# Building an Antibody Fv Interface on a YopX Domain Protein

The target is a YopX protein domain-containing protein from Mycobacteriaceae.

Target sequence: MMADSHLSMFVSNAWRERLGWDTMTSEQQETLAAYGLAMFRQGSDAARSSVRCDDIDKVKYEGRLVILEDGSRWEVDSFDVSTVDMWNADDKIAIIDGVMYNLTDADHADVSEED

Starting design, an antibody Fv with heavy chain (H:) and light chain (L:): VH: QVQLQESGPGLVQPSQSLSITCTVSGFSLSKFDIHWVRQSPGKGLEWLGVIYIGGSTDYNAAFISRLSISKDNSKSQVFFKMNSLQTNDTAIYFCVRHVSTAKPPLYWGQGTLVTVSA VL: DVLMTQTPLSLPVSLGDQASISCRSSQTLLFNKNNNKLEWYLQKPGQSPKLLIYKASNRDSGVPDRFSGSGSGTDFTLKISRVEAADLGVYYCFQYRQYPLTFGGGTKLEIK

Structure prediction before any mutation:
Amino acid sequence: MMADSHLSMFVSNAWRERLGWDTMTSEQQETLAAYGLAMFRQGSDAARSSVRCDDIDKVKYEGRLVILEDGSRWEVDSFDVSTVDMWNADDKIAIIDGVMYNLTDADHADVSEED
Amino acid sequence: QVQLQESGPGLVQPSQSLSITCTVSGFSLSKFDIHWVRQSPGKGLEWLGVIYIGGSTDYNAAFISRLSISKDNSKSQVFFKMNSLQTNDTAIYFCVRHVSTAKPPLYWGQGTLVTVSA
Amino acid sequence: DVLMTQTPLSLPVSLGDQASISCRSSQTLLFNKNNNKLEWYLQKPGQSPKLLIYKASNRDSGVPDRFSGSGSGTDFTLKISRVEAADLGVYYCFQYRQYPLTFGGGTKLEIK
């Protein structure tokens, strides 16, 4: 459940503290997470901001460029190139607000779309 | 728990080579890049170069002719070598783990003072 | 090279004052959307620099909310709403938009 919901289930450390997350039962945590997912889906239906999911086609130039299966090209931040160089074709990714999350490797990198 | 500790010679004569070893603990050099920075009264903080996870390097162009960075992942050590030191190379030298995955905190070593004096 | 110009060089304050430090880059530090590759560090005497603010405006874990960073592109500001003794030292801005990585010249925050 948790691995498949990463995009819809991000509860920041600041919010965990404000909510008292660690004092909740597992059922309370699941209920709040389900509510967050419902709100995300409603917002996604109404909003123009993109949340993109795809697989990696190839990584080029020692981690400086990621090409996704849809053909899109993503420049990688210079501090993240070593991490991205270790990523593989067919790794599953999600892009949220300029951050590419590798869902296969549990990593992420700052990216910028070319073109 | 993450630590970086520089070990250097302290005093170096002009024209000699500087060698500093950065020993790391609490993380693997196979997962993080290591940067080198120095701090001097005359020029403040200067970035010198980086060794990437895979062992390749990039150097500040001002130092590229005399700087070499290497590492041994199994020993958890990064090696910094700079040739042809002059008095204006007197500085505190730091090894630094910067975030290569966006969110891990930035860690600086304690620094090692290198004085270049005749 | 990206030149980082920091002002003032020295900033004398009384405890409890507000302090404001400026950093200007010779080229844009904006990578995407609101991702400015600009950090602020505090270095206390005898210590290594410690991260305060990353991506221009985000406080690092454990940094008090009296510290705030703002700005985008080429002009950036660090503000301290109520200076405490623990805040004294030298503040540096740092860019990591492109190599070589470069620092501002520093601003010494000091009493009086």

Every structure here is a computed model, and every verdict on binding comes from a predicted interface score, not from a measurement. Residues are numbered sequentially along each chain.

## The tip of CDR-H3 and the light-chain loops

### Variant 1

Problem: What happens when the CDR-H3 tip changes by H:Thr101→Arg + H:Lys103→Gly?

Solution: The predicted effect is neutral, and the starting design stays the running best. H:Thr101 only grazes the target's Asp80 and His108; H:Arg101 lies against His108. Position 103 has no lasting contact with either residue. Elsewhere, H:Tyr52 now packs on Val81. The longer arginine probably reaches more of the target, but here that brings no predicted gain.

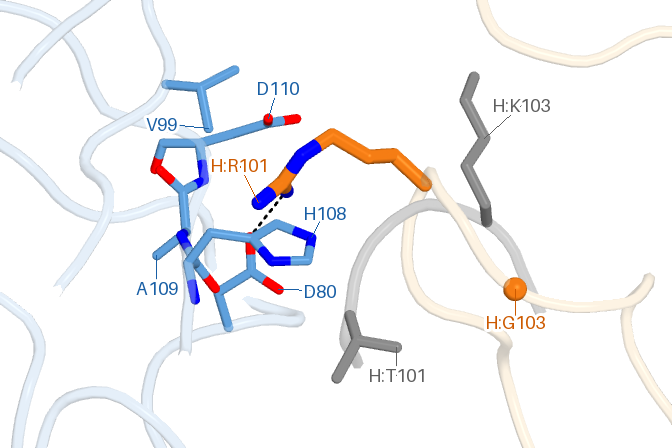
H:Thr101→Arg + H:Lys103→Gly near the target's Asp80 and His108, with the old side chains in gray, the new ones in orange and the target's residues in blue. The close-ups each come from a single predicted structure, whose polar contacts are dashed; the text goes by what most predictions agree on, which may be fewer bonds.

### Variant 2

Problem: How does the design respond to H:Asp58→Tyr in CDR-H2 + L:Phe31→Leu in CDR-L1 + L:Tyr99→Trp in CDR-L3?

Solution: This variant underperforms in silico and is dropped. H:Asp58 had a salt bridge with the target's Arg64, and L:Phe31 lay across Glu75, Asp77, Asp110, Val111 and Ser112, while L:Tyr99 made only slight contact with Ser78 and Phe79. The model can't place the new side chains reliably. Tyrosine has no charge to offer Arg64 and leucine has no aromatic ring, so either loss may contribute; the three swaps can't be separated.

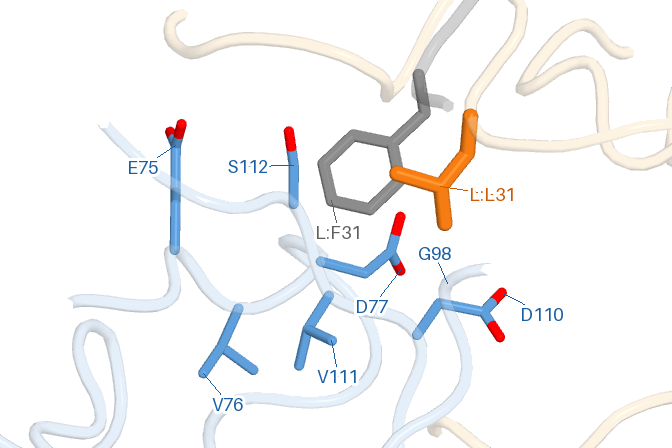
L:Phe31→Leu beside the target's Glu75, Asp77, Asp110, Val111 and Ser112.

### Variant 3

Problem: H:Thr101→Arg returns, this time with L:Leu101→Phe in CDR-L3. What does the pair do?

Solution: The predicted effect is positive, and both swaps carry forward in the new running best. H:Arg101 now forms a salt bridge with the target's Asp80 as well as packing on His108. L:Leu101 packed on Phe79; L:Phe101 covers Phe79 and Ser78. H:Tyr52 again gains packing on Val81. A positive charge beside an acid and a larger aromatic surface both plausibly help, though the pair doesn't show how much each matters.

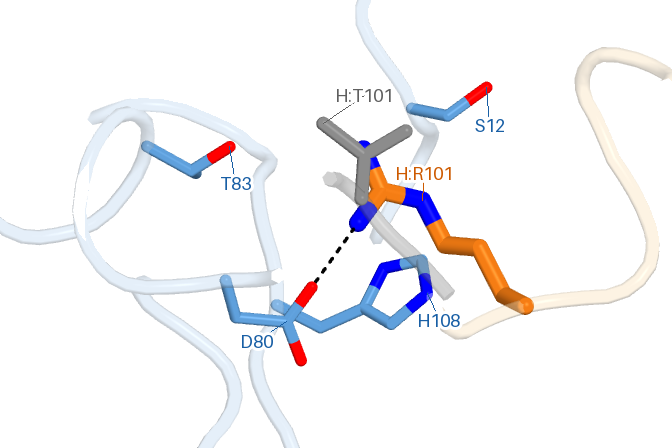
H:Thr101→Arg near the target's Asp80 and His108.

## Around the target's Phe79

### Variant 4

Problem: Does the interface change with H:Ser56→Lys in CDR-H2 + L:Phe94→Ile + L:Phe101→Leu in CDR-L3?

Solution: In silico it performs about as well as the running best, which stays in place. H:Lys56 gains a salt bridge with the target's Glu62, where serine made only passing contact. L:Ile94 loses the light touch phenylalanine had on Phe79, and L:Leu101 keeps Phe79 but gives up Ser78. Elsewhere, H:Arg101 pairs with Asp107 and L:Tyr99 packs on Phe79, while H:Asp58 loses its salt bridge with Arg64, and the backbones of H:Ile53 and L:Tyr96 lose hydrogen bonds to Ser82 and Ser78. Gains and losses may simply offset each other.

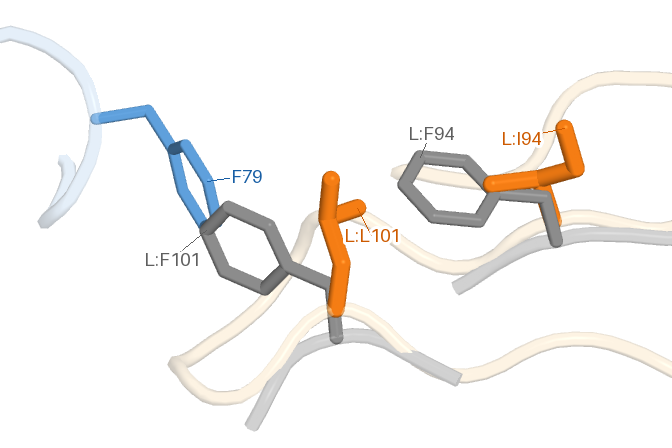
L:Phe101→Leu + L:Phe94→Ile around the target's Phe79.

### Variant 5

Problem: What do L:Asn32→Gly in CDR-L1 + L:Arg97→Tyr in CDR-L3 do to the light chain's grip?

Solution: The variant underperforms by a wide margin in silico, so neither swap is kept. The side chain of L:Asn32 hydrogen-bonded to the target's backbone at Gly98 and Val111, and L:Arg97 formed a salt bridge with Glu75. No trustworthy placement emerges for the replacements. Glycine has no side chain to make those hydrogen bonds and tyrosine has no positive charge for Glu75, which probably accounts for some of the drop, in unknown shares.

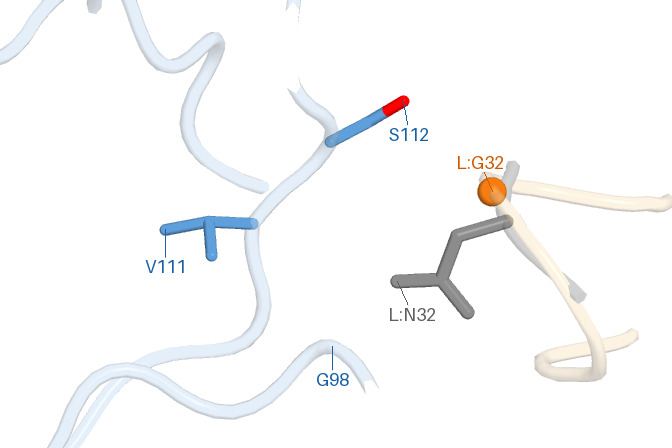
L:Asn32→Gly near the target's Gly98 and Val111.

### Variant 6

Problem: Two positions from the running best change again, H:Arg101→Gln + L:Phe101→Gly. Can the interface absorb that?

Solution: The predicted effect is strongly negative, and both residues revert. H:Arg101 had been paired with the target's Asp80 and packed on His108, and L:Phe101 lay on Ser78 and Phe79. The new side chains have no dependable modelled position. Glutamine is uncharged and glycine offers no hydrophobic surface, so both contacts are likely weakened, but the blame can't be divided.

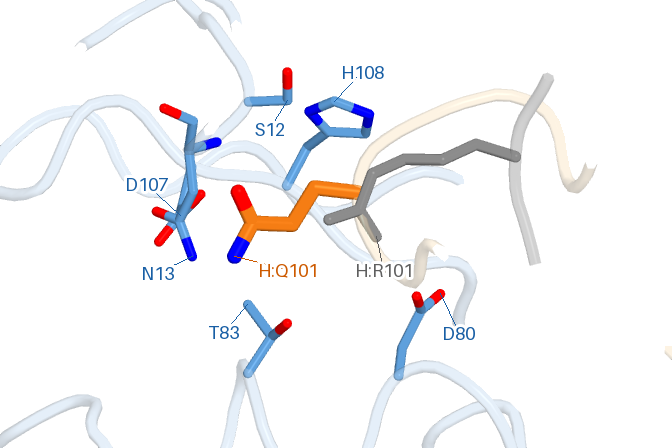
H:Arg101→Gln near the target's Asp80, Asp107 and His108.

## The heavy-chain loops over Ser82 and Asp85

### Variant 7

Problem: What follows from H:Asp33→Thr in CDR-H1 + H:Ser100→Ile in CDR-H3?

Solution: This one underperforms in silico, and the running best is unchanged. H:Asp33 hydrogen-bonded to the target's Ser82, while H:Ser100 packed on Phe79 and hydrogen-bonded to Asp80. The new contacts can't be read with confidence. Isoleucine's side chain can't form hydrogen bonds, so the link to Asp80 is a plausible loss; the role of threonine at 33 remains open.

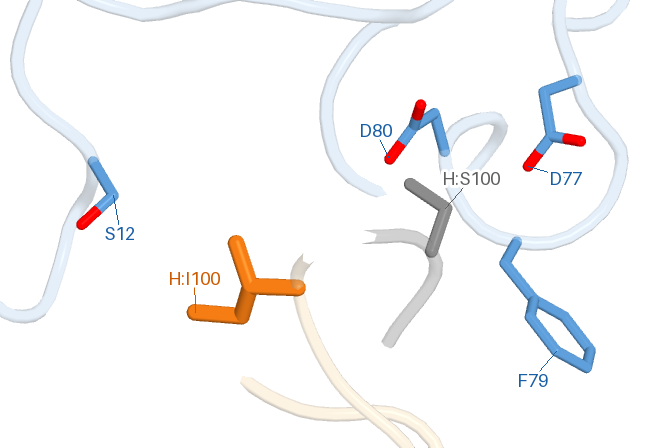
H:Ser100→Ile near the target's Phe79 and Asp80.

### Variant 8

Problem: How much depends on two aromatic residues, tested by H:Tyr52→Thr in CDR-H2 + L:Phe94→Gly in CDR-L3?

Solution: The variant falls far behind the running best in silico and is set aside. H:Tyr52 packed on the target's Val81, and L:Phe94 lightly touched Phe79. The model is too uncertain to show what replaces them. Both swaps remove aromatic bulk, a likely cost against hydrophobic neighbors, though the result belongs to the pair.

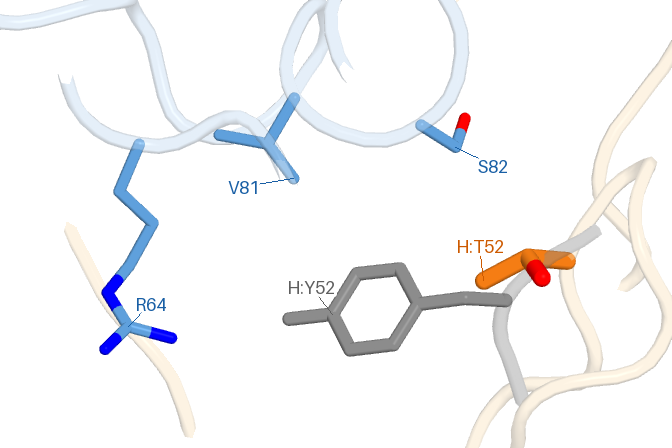
H:Tyr52→Thr near the target's Val81 and Ser82.

### Variant 9

Problem: What do two new positive charges bring, H:Gly54→Lys in CDR-H2 + L:Tyr96→Arg in CDR-L3?

Solution: The pair outperforms the running best in silico and replaces it. H:Gly54 had no steady contact; H:Lys54 packs on the target's Asp85 and forms a salt bridge with it. L:Tyr96 packed on Phe79, with a backbone hydrogen bond to Ser78. L:Arg96 keeps the Phe79 packing and adds a salt bridge with Asp77. H:Arg101 also pairs with Asp107. Positive side chains facing acids are the likely reason, with credit shared between the swaps.

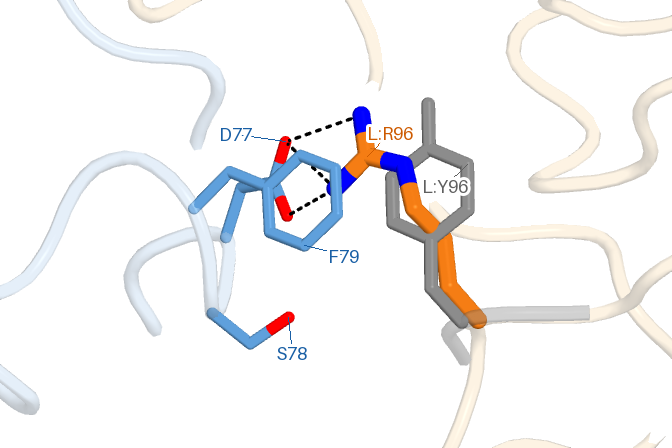
L:Tyr96→Arg beside the target's Asp77, Ser78 and Phe79.

## The light-chain face

### Variant 10

Problem: How does CDR-L3 fare with L:Arg96→Leu + L:Phe101→Tyr?

Solution: The predicted effect is negative, so L:Arg96 and L:Phe101 stay. L:Leu96 still packs on the target's Phe79 but loses the salt bridge with Asp77. L:Tyr101 also keeps Phe79, and hydrogen-bonds to Ser78 where phenylalanine packed on it. H:Arg101 regains packing on His108. Leucine's missing charge is the clearest suspect, though the tyrosine swap can't be excluded.

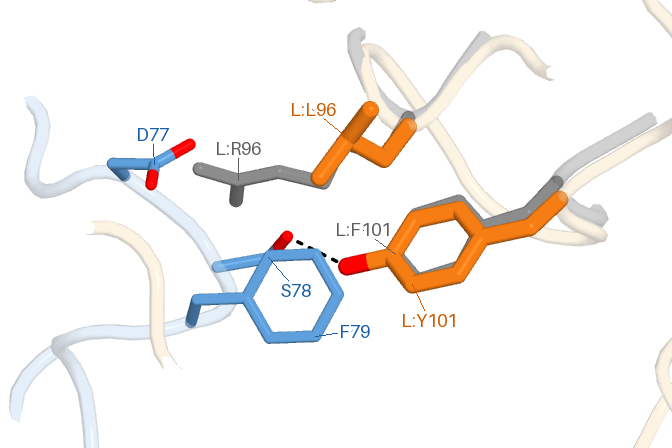
L:Arg96→Leu + L:Phe101→Tyr around the target's Asp77, Ser78 and Phe79.

### Variant 11

Problem: What happens with glycine in both first loops, H:Ser30→Gly + L:Phe31→Gly?

Solution: It performs far worse in silico, and both swaps are discarded. H:Ser30 had no steady contact. L:Phe31 spread over the target's Glu75, Val76, Asp77, Asp110, Val111 and Ser112, with a backbone hydrogen bond to Ser112. The variant's own contacts can't be modelled reliably. Losing the whole phenylalanine side chain is the more likely cause, given how little H:Ser30 touched.

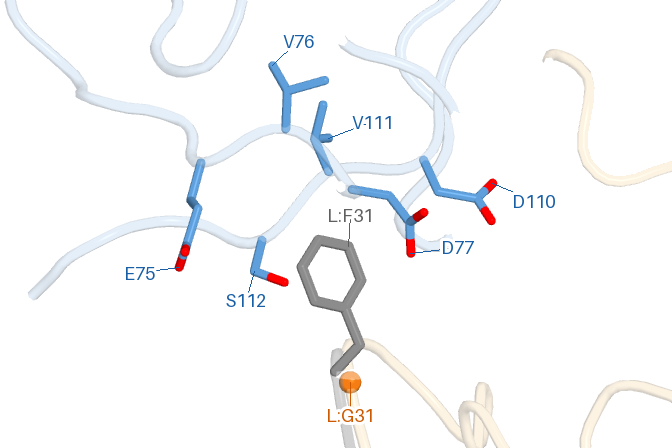
L:Phe31→Gly beside the target's Glu75, Val76, Asp77, Asp110, Val111 and Ser112.

## Heavy-chain edges and the acidic patch

### Variant 12

Problem: Do H:Tyr52→His in CDR-H2 + H:Pro105→Met in CDR-H3 shift the balance?

Solution: There is no clear predicted change, and the running best holds. H:Tyr52 packed on the target's Val81; H:His52 hydrogen-bonds to Ser82 instead. H:Pro105 made no steady contact, whereas H:Met105 packs on Phe79. H:Lys54 also gains a hydrogen bond to the backbone of Asp85. One contact may be traded for another at 52, and the added methionine packing brings no visible advantage.

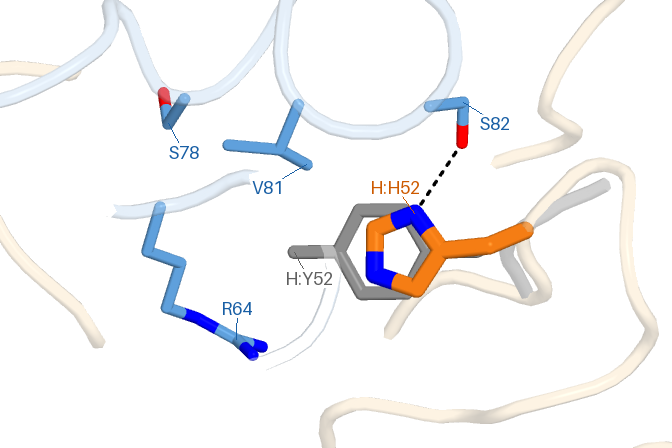
H:Tyr52→His near the target's Val81 and Ser82.

### Variant 13

Problem: What is the effect of H:Ala102→Asp in CDR-H3 + L:Lys37→Ser in CDR-L1?

Solution: The predicted effect is positive, and both swaps enter the running best. That is surprising on contacts alone. L:Lys37 had packed on the target's Asp77 and formed salt bridges with Asp77 and Asp110, and L:Ser37 does neither. H:Ala102 brushed Asp80 and His108; H:Asp102 has no steady contact. L:Phe101 also loses its packing on Phe79. In return, L:Asn35 hydrogen-bonds to Asp77, and L:Asn34 and H:Lys54 hydrogen-bond to the backbones of Asp97 and Asp85. These may compensate, but the contacts don't settle why the variant improves.

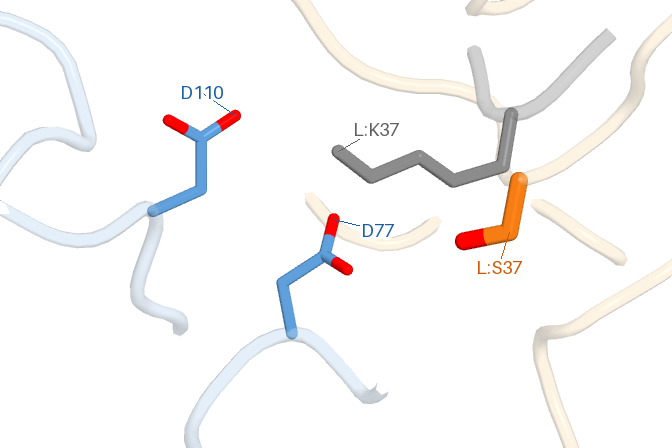
L:Lys37→Ser near the target's Asp77 and Asp110.

### Variant 14

Problem: Are H:Asp58→His in CDR-H2 + L:Tyr99→Thr in CDR-L3 tolerated?

Solution: Predicted performance is level with the running best, which is retained. H:Asp58 loses its salt bridge with the target's Arg64, and L:Tyr99 loses slight contacts with Arg64 and Ser78. Neither replacement makes a steady contact. Meanwhile H:Lys54 packs on Met86 and L:Lys33 pairs with Asp97, which may make up the difference.

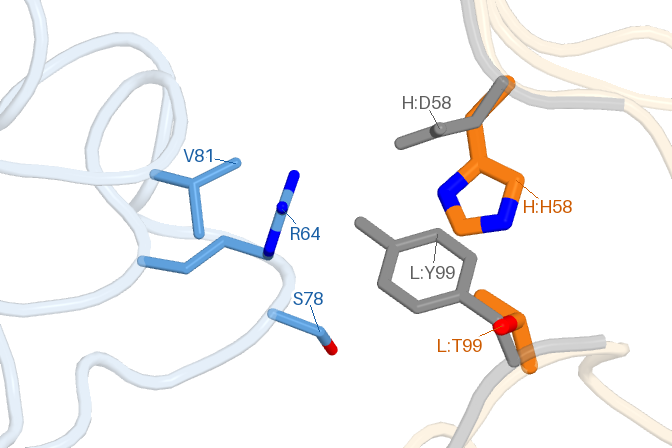
L:Tyr99→Thr + H:Asp58→His near the target's Arg64 and Ser78.

### Variant 15

Problem: What do three heavy-chain swaps do together, H:Ser56→Arg in CDR-H2 + H:His98→Lys + H:Pro105→Gly in CDR-H3?

Solution: The trio outperforms the running best in silico and takes its place. H:Ser56 barely met the target's Glu62; H:Arg56 packs on it and forms a salt bridge, despite sitting close to the like-charged Arg64. H:Lys98 keeps histidine's packing on Phe79 and its hydrogen bond to that residue's backbone, and adds a salt bridge with Asp80. H:Gly105 only skims Phe79. H:His35, L:Phe94 and L:Phe101 also pack on Phe79. The two new charge pairs are the likeliest help, but no single swap is isolated.

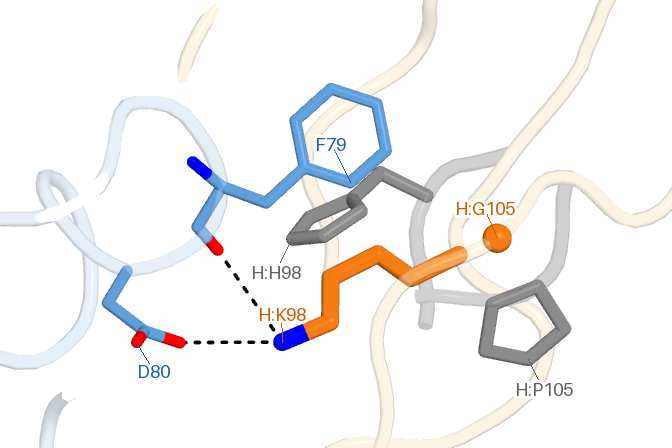
H:His98→Lys + H:Pro105→Gly near the target's Phe79 and Asp80.

## The final complex

Variant 15 is the overall best, and its predicted score is far better than that of the starting design.

Final design: VH: QVQLQESGPGLVQPSQSLSITCTVSGFSLSKFDIHWVRQSPGKGLEWLGVIYIKGRTDYNAAFISRLSISKDNSKSQVFFKMNSLQTNDTAIYFCVRKVSRDKPGLYWGQGTLVTVSA VL: DVLMTQTPLSLPVSLGDQASISCRSSQTLLFNKNNNSLEWYLQKPGQSPKLLIYKASNRDSGVPDRFSGSGSGTDFTLKISRVEAADLGVYYCFQRRQYPFTFGGGTKLEIK

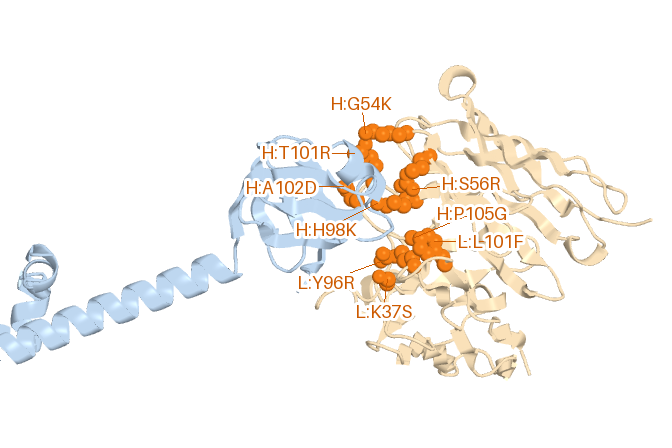
The whole final complex, with the target in pale blue, the binder in pale orange and the side chains that differ from the start as orange spheres.

## What this target wants from a binder

The predictions favor a hydrophobic center ringed by positive charge. At the center is the target's Phe79, met by H:His35, H:Leu106, L:Phe94 and L:Phe101. Glycine at either light-chain position came with a large predicted loss, always alongside another swap. Leucine at L:101 and isoleucine at L:94 were tolerated together, so bulk there may matter more than an exact ring.

L:Phe31 deserves protection: leucine and glycine both came with predicted losses, though never alone. L:Asn32, which reaches the target's backbone, also looks worth keeping.

Around this center, the target's acids favor lysine or arginine: H:Lys54 for Asp85, H:Arg56 for Glu62, H:Lys98 for Asp80, H:Arg101 for Asp107, L:Arg96 for Asp77 and L:Arg97 for Glu75. Charge is no guarantee, however. H:Arg101 brought no gain in one pairing, H:Lys56 was neutral in its group, and losing L:Lys37 accompanied an improvement.

H:Tyr52 tolerated histidine but not, it seems, threonine. H:Asp58 and L:Tyr99 look more flexible, since changing both to histidine and threonine cost nothing in the predictions. What to avoid, on this evidence, is stripping side chains from the light-chain contacts or replacing well-paired arginines with uncharged residues. Because the swaps came in groups, each lesson remains a hypothesis to test singly.